# Reshaping a nanobody against a GrpB family protein

Our target was a GrpB family protein from Gammaproteobacteria, possibly one domain of a longer chain. The site was a surface built mostly from helices, bordered by a few strands and a loop.

Here is the target sequence: LDIFVGVDKQQLERSVSALKQLGFEEKRDTLRTHQLCMLESTNEQDVALQVVELGSEFECFLTFRDKLRENSSLVGEYNSLKRECEGLEANAYREKKSAFIEGVLSSQ

And here is the nanobody we started with: QVQLQESGGGLVQAGGSLRLSCVASGRISIYAAMVWFRQAPGKERKFVAAIFRTVTYYAESVKGRFTISRDNAKNTVHLQMNSLKPEDTAVYYCHSEDGLVNQEYWGKGTQVTVSS

Residues are numbered sequentially along each chain, without an antibody numbering scheme. Every structure and binding effect here was predicted by computer, and none was measured in a laboratory. Each mutant was made from the best design so far and compared with it, and every replacement was in the binder.

## Around the target's loop and the neighboring helices

We began with Y57→I and E97→T together. In CDR2, Y57 lay against the target's T33 and F58. In CDR3, E97 touched target T30 and L31 and hydrogen-bonded to the L31 backbone.

In this mutant, the predicted interaction with the target was greatly weakened. The isoleucine kept only T33, and the threonine made no lasting contact. Binder H95 also lost its bond to the backbone of target D29, although T54 gained one to target E57. The shorter side chains probably loosened the hold on the loop, but we could not apportion the blame.

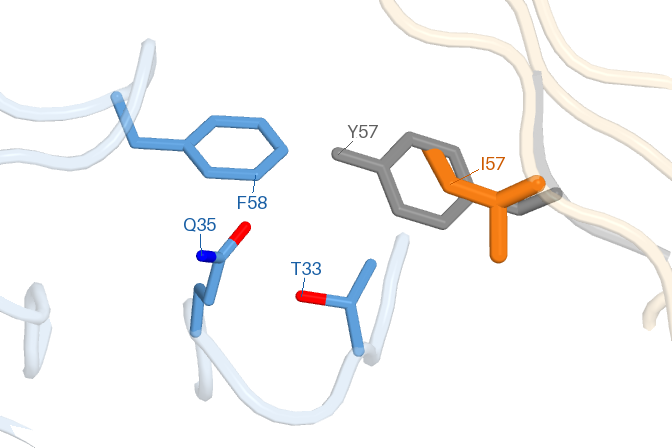
Y57→I near target T33, Q35 and F58, with the old side chain in gray, the new one in orange and target residues in blue. Only one of the repeated predictions is pictured each time, with dashes for its possible hydrogen bonds; the description keeps to bonds found in a majority of the models.

Next came Y57→W alone, a larger ring in place of the tyrosine that touched target T33 and F58.

Relative to the best design so far, Y57→W did not appreciably alter the predicted association. Tryptophan kept both neighbors and also reached target L31. There seemed to be room for the larger ring, but little to gain from it.

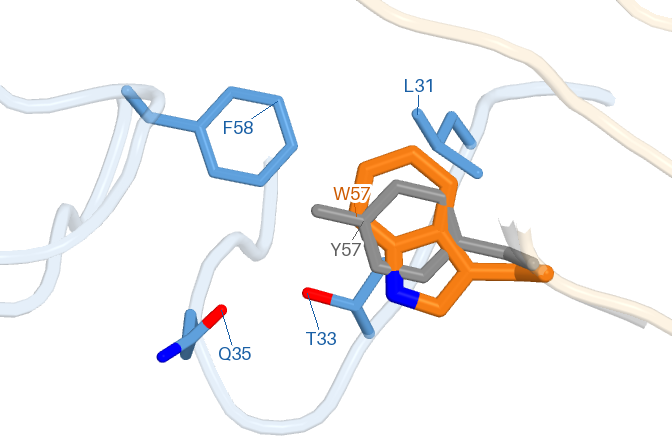
Y57→W beside target L31, T33, Q35 and F58.

In CDR1, S29→L replaced a serine that hydrogen-bonded to the target's E102.

This likely made the nanobody a much looser binder. The leucine only grazed target S98, the binder shifted, and its Y31 lost touch with target E102. Leucine's side chain cannot hydrogen-bond, and it apparently found no snug fit to compensate.

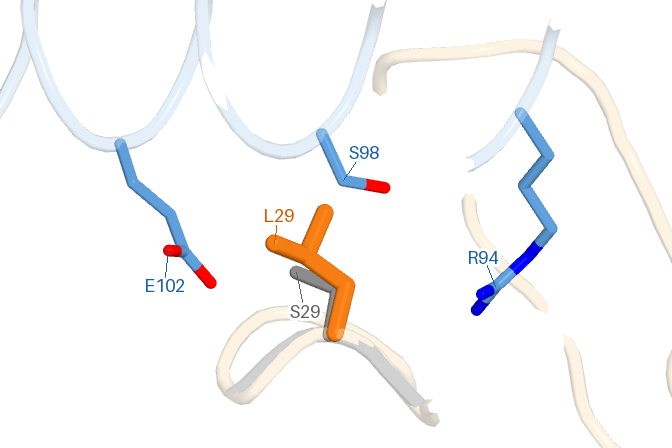
S29→L near target R94, S98 and E102.

We then combined A50→W with Y105→N. The small A50 of CDR2 rested against target L31, while Y105 of CDR3 hydrogen-bonded to target N91.

The computed interaction was much weaker. Tryptophan reached target L31, T33 and F58, but the binder's F37, F47 and Y57 lost their respective contacts with target T30, L31 and T33. The asparagine held nothing steadily. The big ring may have crowded out its neighbors, though either replacement could have contributed.

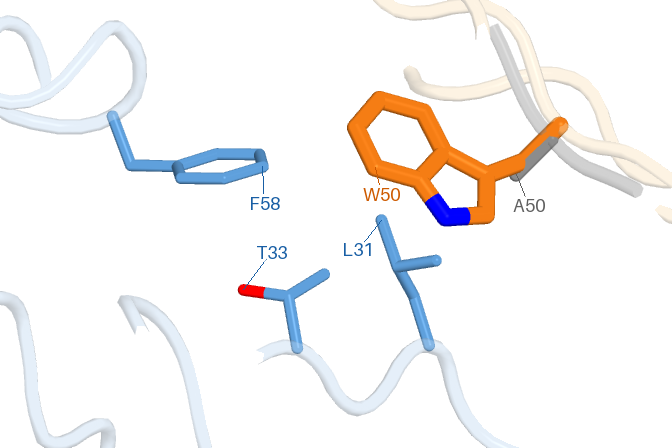
A50→W with target L31, T33 and F58.

## The charged rim and the central surface

The next mutant carried R27→K and G99→Y. In CDR1, R27 formed a salt bridge with target E102, and in CDR3 the backbone of G99 bonded to target Q50.

The pair left the modelled association essentially unchanged. Lysine preserved the salt bridge, and tyrosine spread over target L36, M38, Q50 and F61 in place of the backbone bond. Binder L100 also reached target F4, and N102 bonded to target D2. Why the extra contacts brought no advantage was unclear, and we carried neither replacement forward.

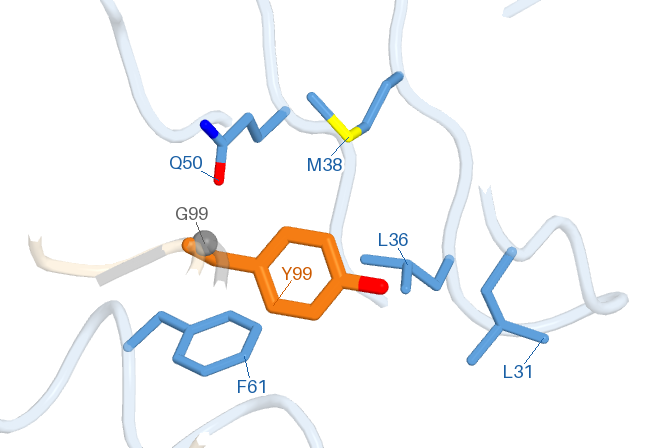
G99→Y among target L31, L36, M38, Q50 and F61.

Then came Y31→G with Y105→R. The Y31 ring in CDR1 lay across target C60, E102 and L105, and Y105 bonded to target N91.

The result was likely a looser binder. Glycine merely brushed target F61, arginine hardly met target N91 and R94, and binder S29 lost its bond to target E102. Removing the Y31 ring plausibly uncovered a greasy patch, while the new arginine faced a like charge in R94. Their separate costs remained unknown.

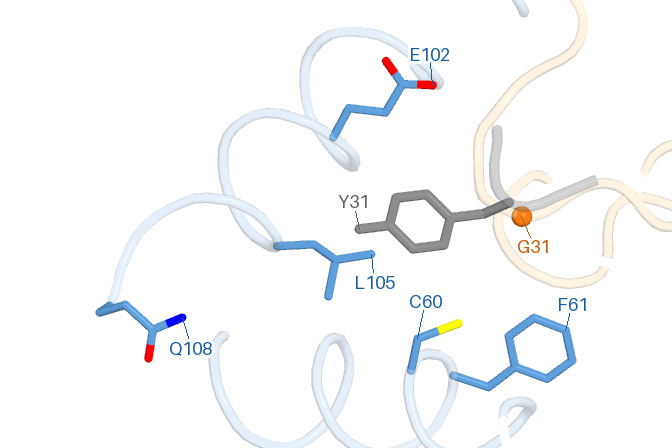
Y31→G near target C60, F61, E102 and L105.

With A50→I, we changed only the alanine touching target L31.

The interaction was predicted to be severely weakened, and no reliable bound arrangement emerged. Taken with the tryptophan mutant, this suggested a tight space that suits alanine better than a bulky side chain, even a hydrophobic one.

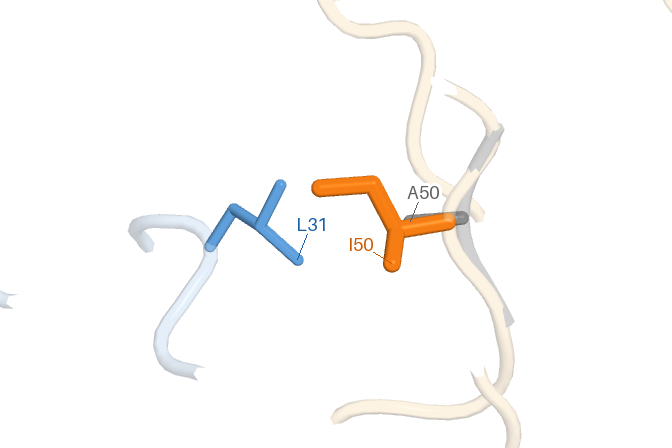
A50→I beside target L31, with the mutant laid onto the earlier design's pose.

R53→E reversed the charge of a CDR2 residue that formed a salt bridge with target E57.

This sharply weakened the predicted association, and the binder could not be placed with any certainty. The natural inference was that an attraction had become a repulsion between two carboxylates.

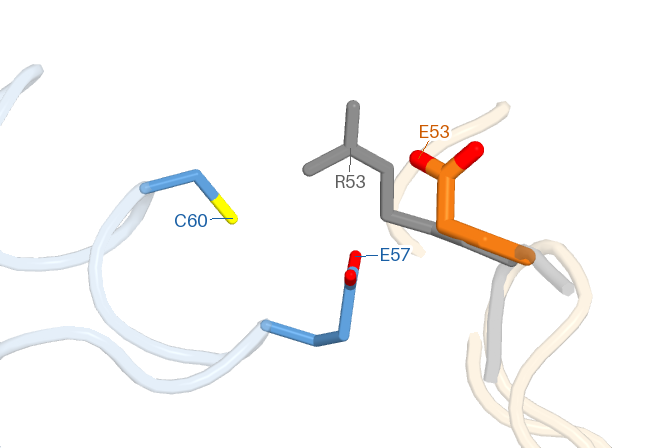
R53→E near target E57 and C60, with the mutant superimposed on the earlier design's pose.

## The middle of CDR3 and the CDR2 flank

In CDR3 we made L100→F and V101→E. The leucine sat among target F61, F64 and I101, and the valine touched target K97 and S98.

Together they likely made a tighter binder, and this became the best design so far. Phenylalanine kept the leucine's neighbors and added target C60 and L105. Glutamate hydrogen-bonded to target Y78 and Y93 and formed salt bridges with target K82 and K97, and binder D98 also paired with that K97. The ring appeared to fill a hydrophobic pocket while the acid matched a basic patch, but the credit belonged to the pair.

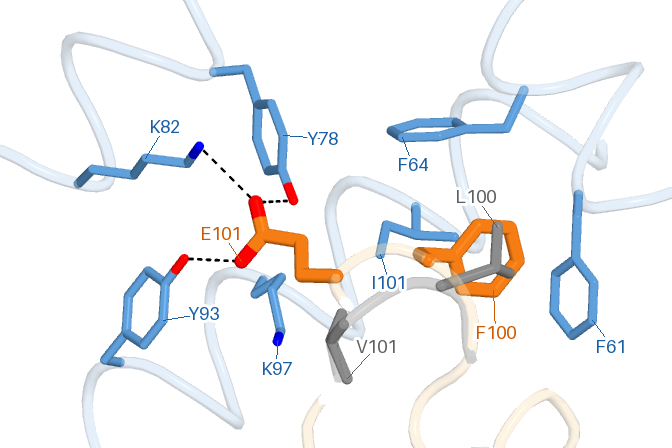
L100→F and V101→E among target F61, F64, Y78, K82, Y93, K97 and I101.

On that background came R53→G and E101→V. Binder R53 held target E57 by a salt bridge and a backbone hydrogen bond, and E101 engaged the target tyrosines and lysines just described.

The predicted interaction was greatly weakened. Glycine made no stable contact, valine only leaned on target K97, and binder D98 lost its salt bridge. Two charged anchors had gone at once, which probably explained the drop without revealing which mattered more.

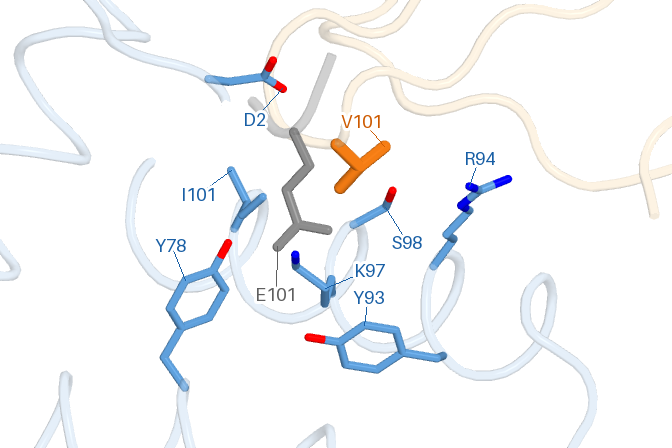
E101→V near target Y78, Y93, R94, K97 and I101.

N102→A trimmed a CDR3 asparagine that touched target D2 and M38.

Relative to the best design so far, it left the computed association about the same. Alanine scarcely reached D2, and binder S29 lost its bond to target E102. Neither that bond nor the asparagine's contacts seemed essential in this design, and we retained N102.

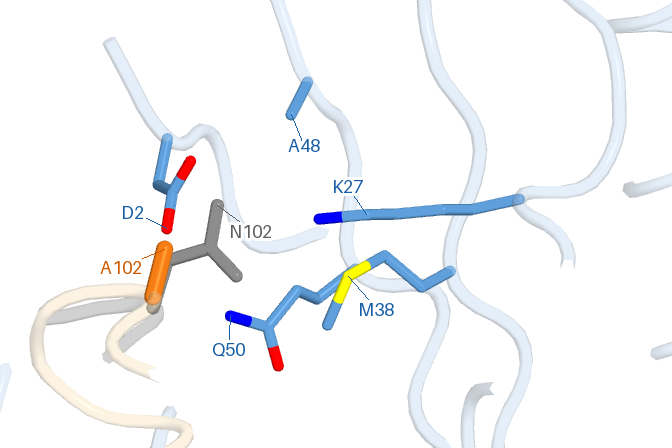
N102→A near target D2, K27, M38, A48 and Q50.

Y57→F removed the hydroxyl from the ring lying against target T33 and F58.

The nanobody was likely neither tighter nor looser for it. Phenylalanine kept the same contacts, suggesting, as tryptophan had, that an aromatic ring was enough here. Tyrosine stayed.

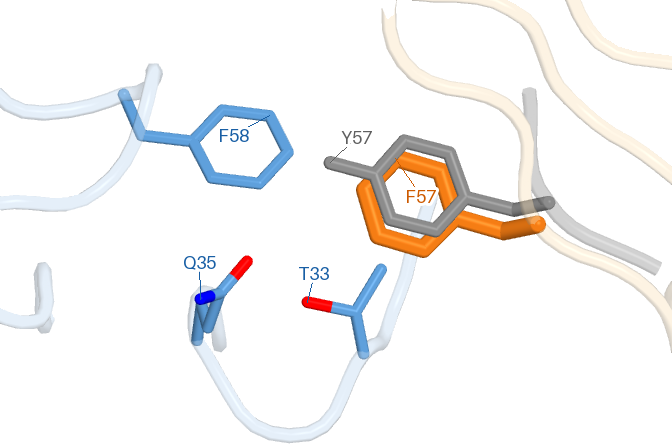
Y57→F beside target T33, Q35 and F58.

We next paired Y31→A with R53→Y. Binder Y31 covered target C60, E102 and L105, while R53 gripped target E57.

In this mutant, the modelled interaction was far weaker. Neither new residue kept a steady contact, and binder S29 lost its bond to target E102. Presumably alanine was too short to stand in for a ring, and tyrosine lacked the charge for E57, although the effects could not be separated.

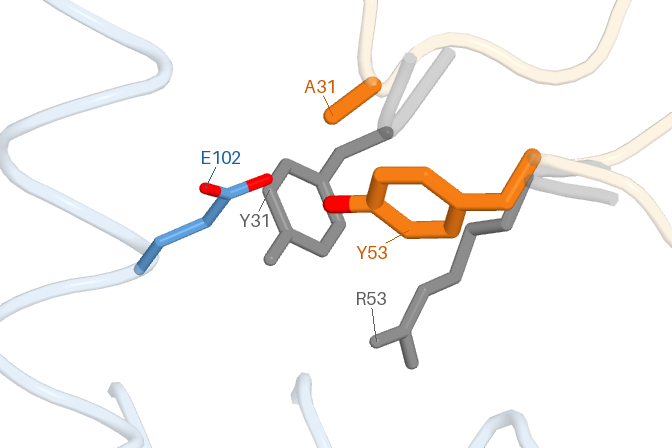
Y31→A and R53→Y, with target E102 drawn and the old binder laid onto the new pose.

## CDR1 and CDR3 along the target's helices

Y105→W enlarged a CDR3 ring that, in the current design, lay against target R94 and hydrogen-bonded to it.

This strengthened the predicted association, and we carried it forward. Tryptophan stayed against R94 without the hydrogen bond. Elsewhere, binder S25 bonded to target N91, and R53 nestled against target E57. A broad ring can sit well against arginine, though a small resettling of the binder may also have helped.

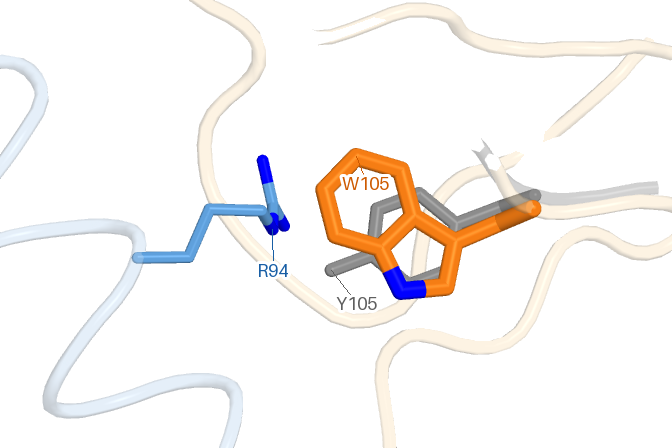
Y105→W beside target R94.

Then we tried I28→D with W105→R. In CDR1, I28 made only glancing contact with target R94, the residue W105 lay against.

The combination likely made a far looser binder. Aspartate just skimmed target R94 and K97, and arginine found no lasting partner. Binder R27, S29 and I30 picked up contacts with target Y93, K97 and S98, but V2 lost target R94 and S25 lost target N91. Repulsion from R94 would fit both mutants carrying R105, though neither tested it alone.

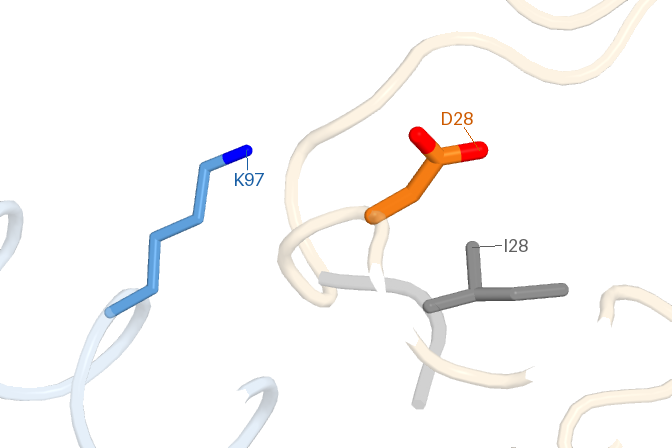
I28→D near target K97, with the old binder superimposed on the new pose.

S29→W brought us back to the serine that hydrogen-bonded to target E102.

The computed interaction was strengthened, giving a new best design so far. Tryptophan lay over target S98, I101 and E102 and still hydrogen-bonded to E102, while binder E101 settled against target Y93. The gain came despite losing binder S25's bonds to target N91 and R27's salt bridge to target E102. Unlike leucine, tryptophan offers both a broad flat face and a hydrogen-bond donor, which may explain their different fates.

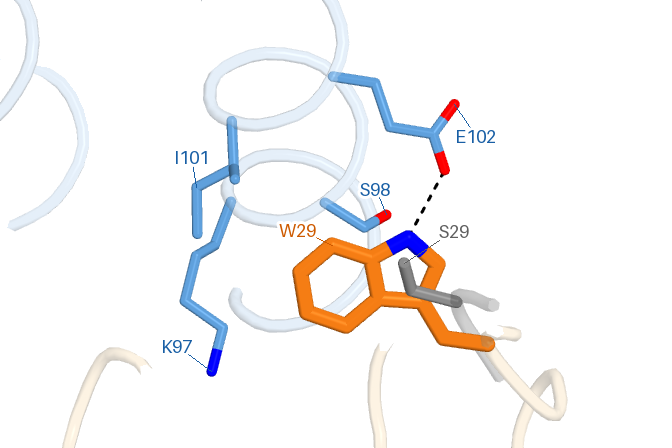
S29→W with target K97, S98, I101 and E102.

F100→R replaced the CDR3 ring seated among target C60, F61, F64 and I101.

This drastically weakened the predicted association, leaving no trustworthy model of the complex. Burying a charge in a pocket that had accepted leucine and phenylalanine was probably too costly.

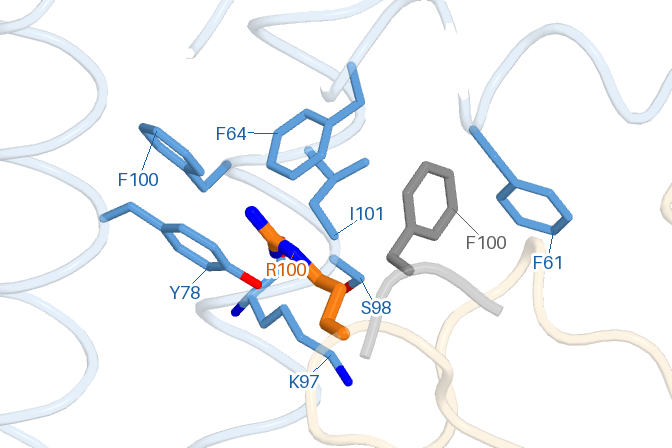
Binder F100→R near target F61, F64, Y78, K97 and I101, with the mutant laid onto the earlier design's pose.

N102→D changed an asparagine that now both touched target D2 and hydrogen-bonded to it.

The result was likely neither a tighter nor a looser binder, and we kept asparagine. Aspartate stayed against D2 despite their like charges. Together with the alanine result, this suggested a forgiving position.

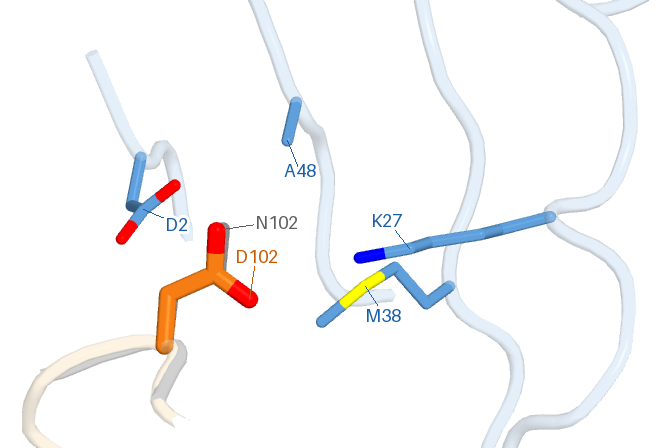
N102→D near target D2, K27, M38 and A48.

## The whole interface

The best design overall carried S29→W, L100→F, V101→E and Y105→W. It was predicted to bind far better than the starting nanobody, with a confidently modelled interface.

Its sequence was: QVQLQESGGGLVQAGGSLRLSCVASGRIWIYAAMVWFRQAPGKERKFVAAIFRTVTYYAESVKGRFTISRDNAKNTVHLQMNSLKPEDTAVYYCHSEDGFENQEWWGKGTQVTVSS

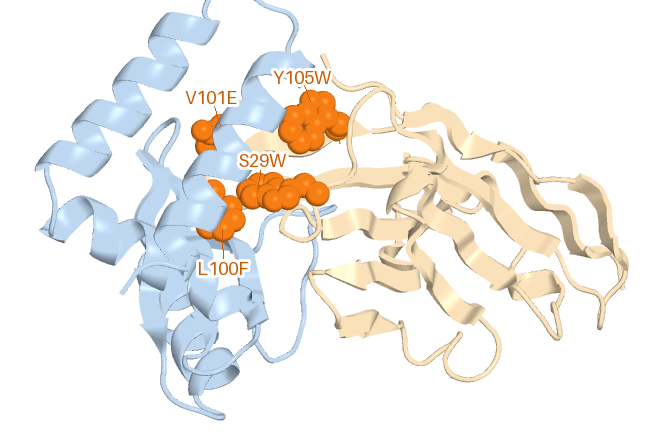
The whole final complex, with the target in pale blue, the binder in pale orange and the side chains that differ from the start as orange spheres.

So what did this target want? The predictions favored a hydrophobic side chain at binder position 100, with phenylalanine filling the pocket around target F61 and F64. They favored glutamate beside it at 101, facing target K97, Y78 and Y93, although these two were only improved together. They also favored tryptophan at binder 29 over target E102, arginine at 53 against target E57, and a small residue at 50 next to target L31. Tryptophan was preferred at binder 105, though it had no steady target contact in the final model.

Binder Y31 and E97 looked worth keeping, on the evidence of paired replacements alone, and the untested F52 lay across target E57, F58, C60 and F61. Binder position 57 accepted each aromatic ring tried, and 102 tolerated alanine and aspartate. The predictions argued against bulk at binder 50, an acid at 53, leucine at 29, arginine at 100 and, less certainly, arginine at 105.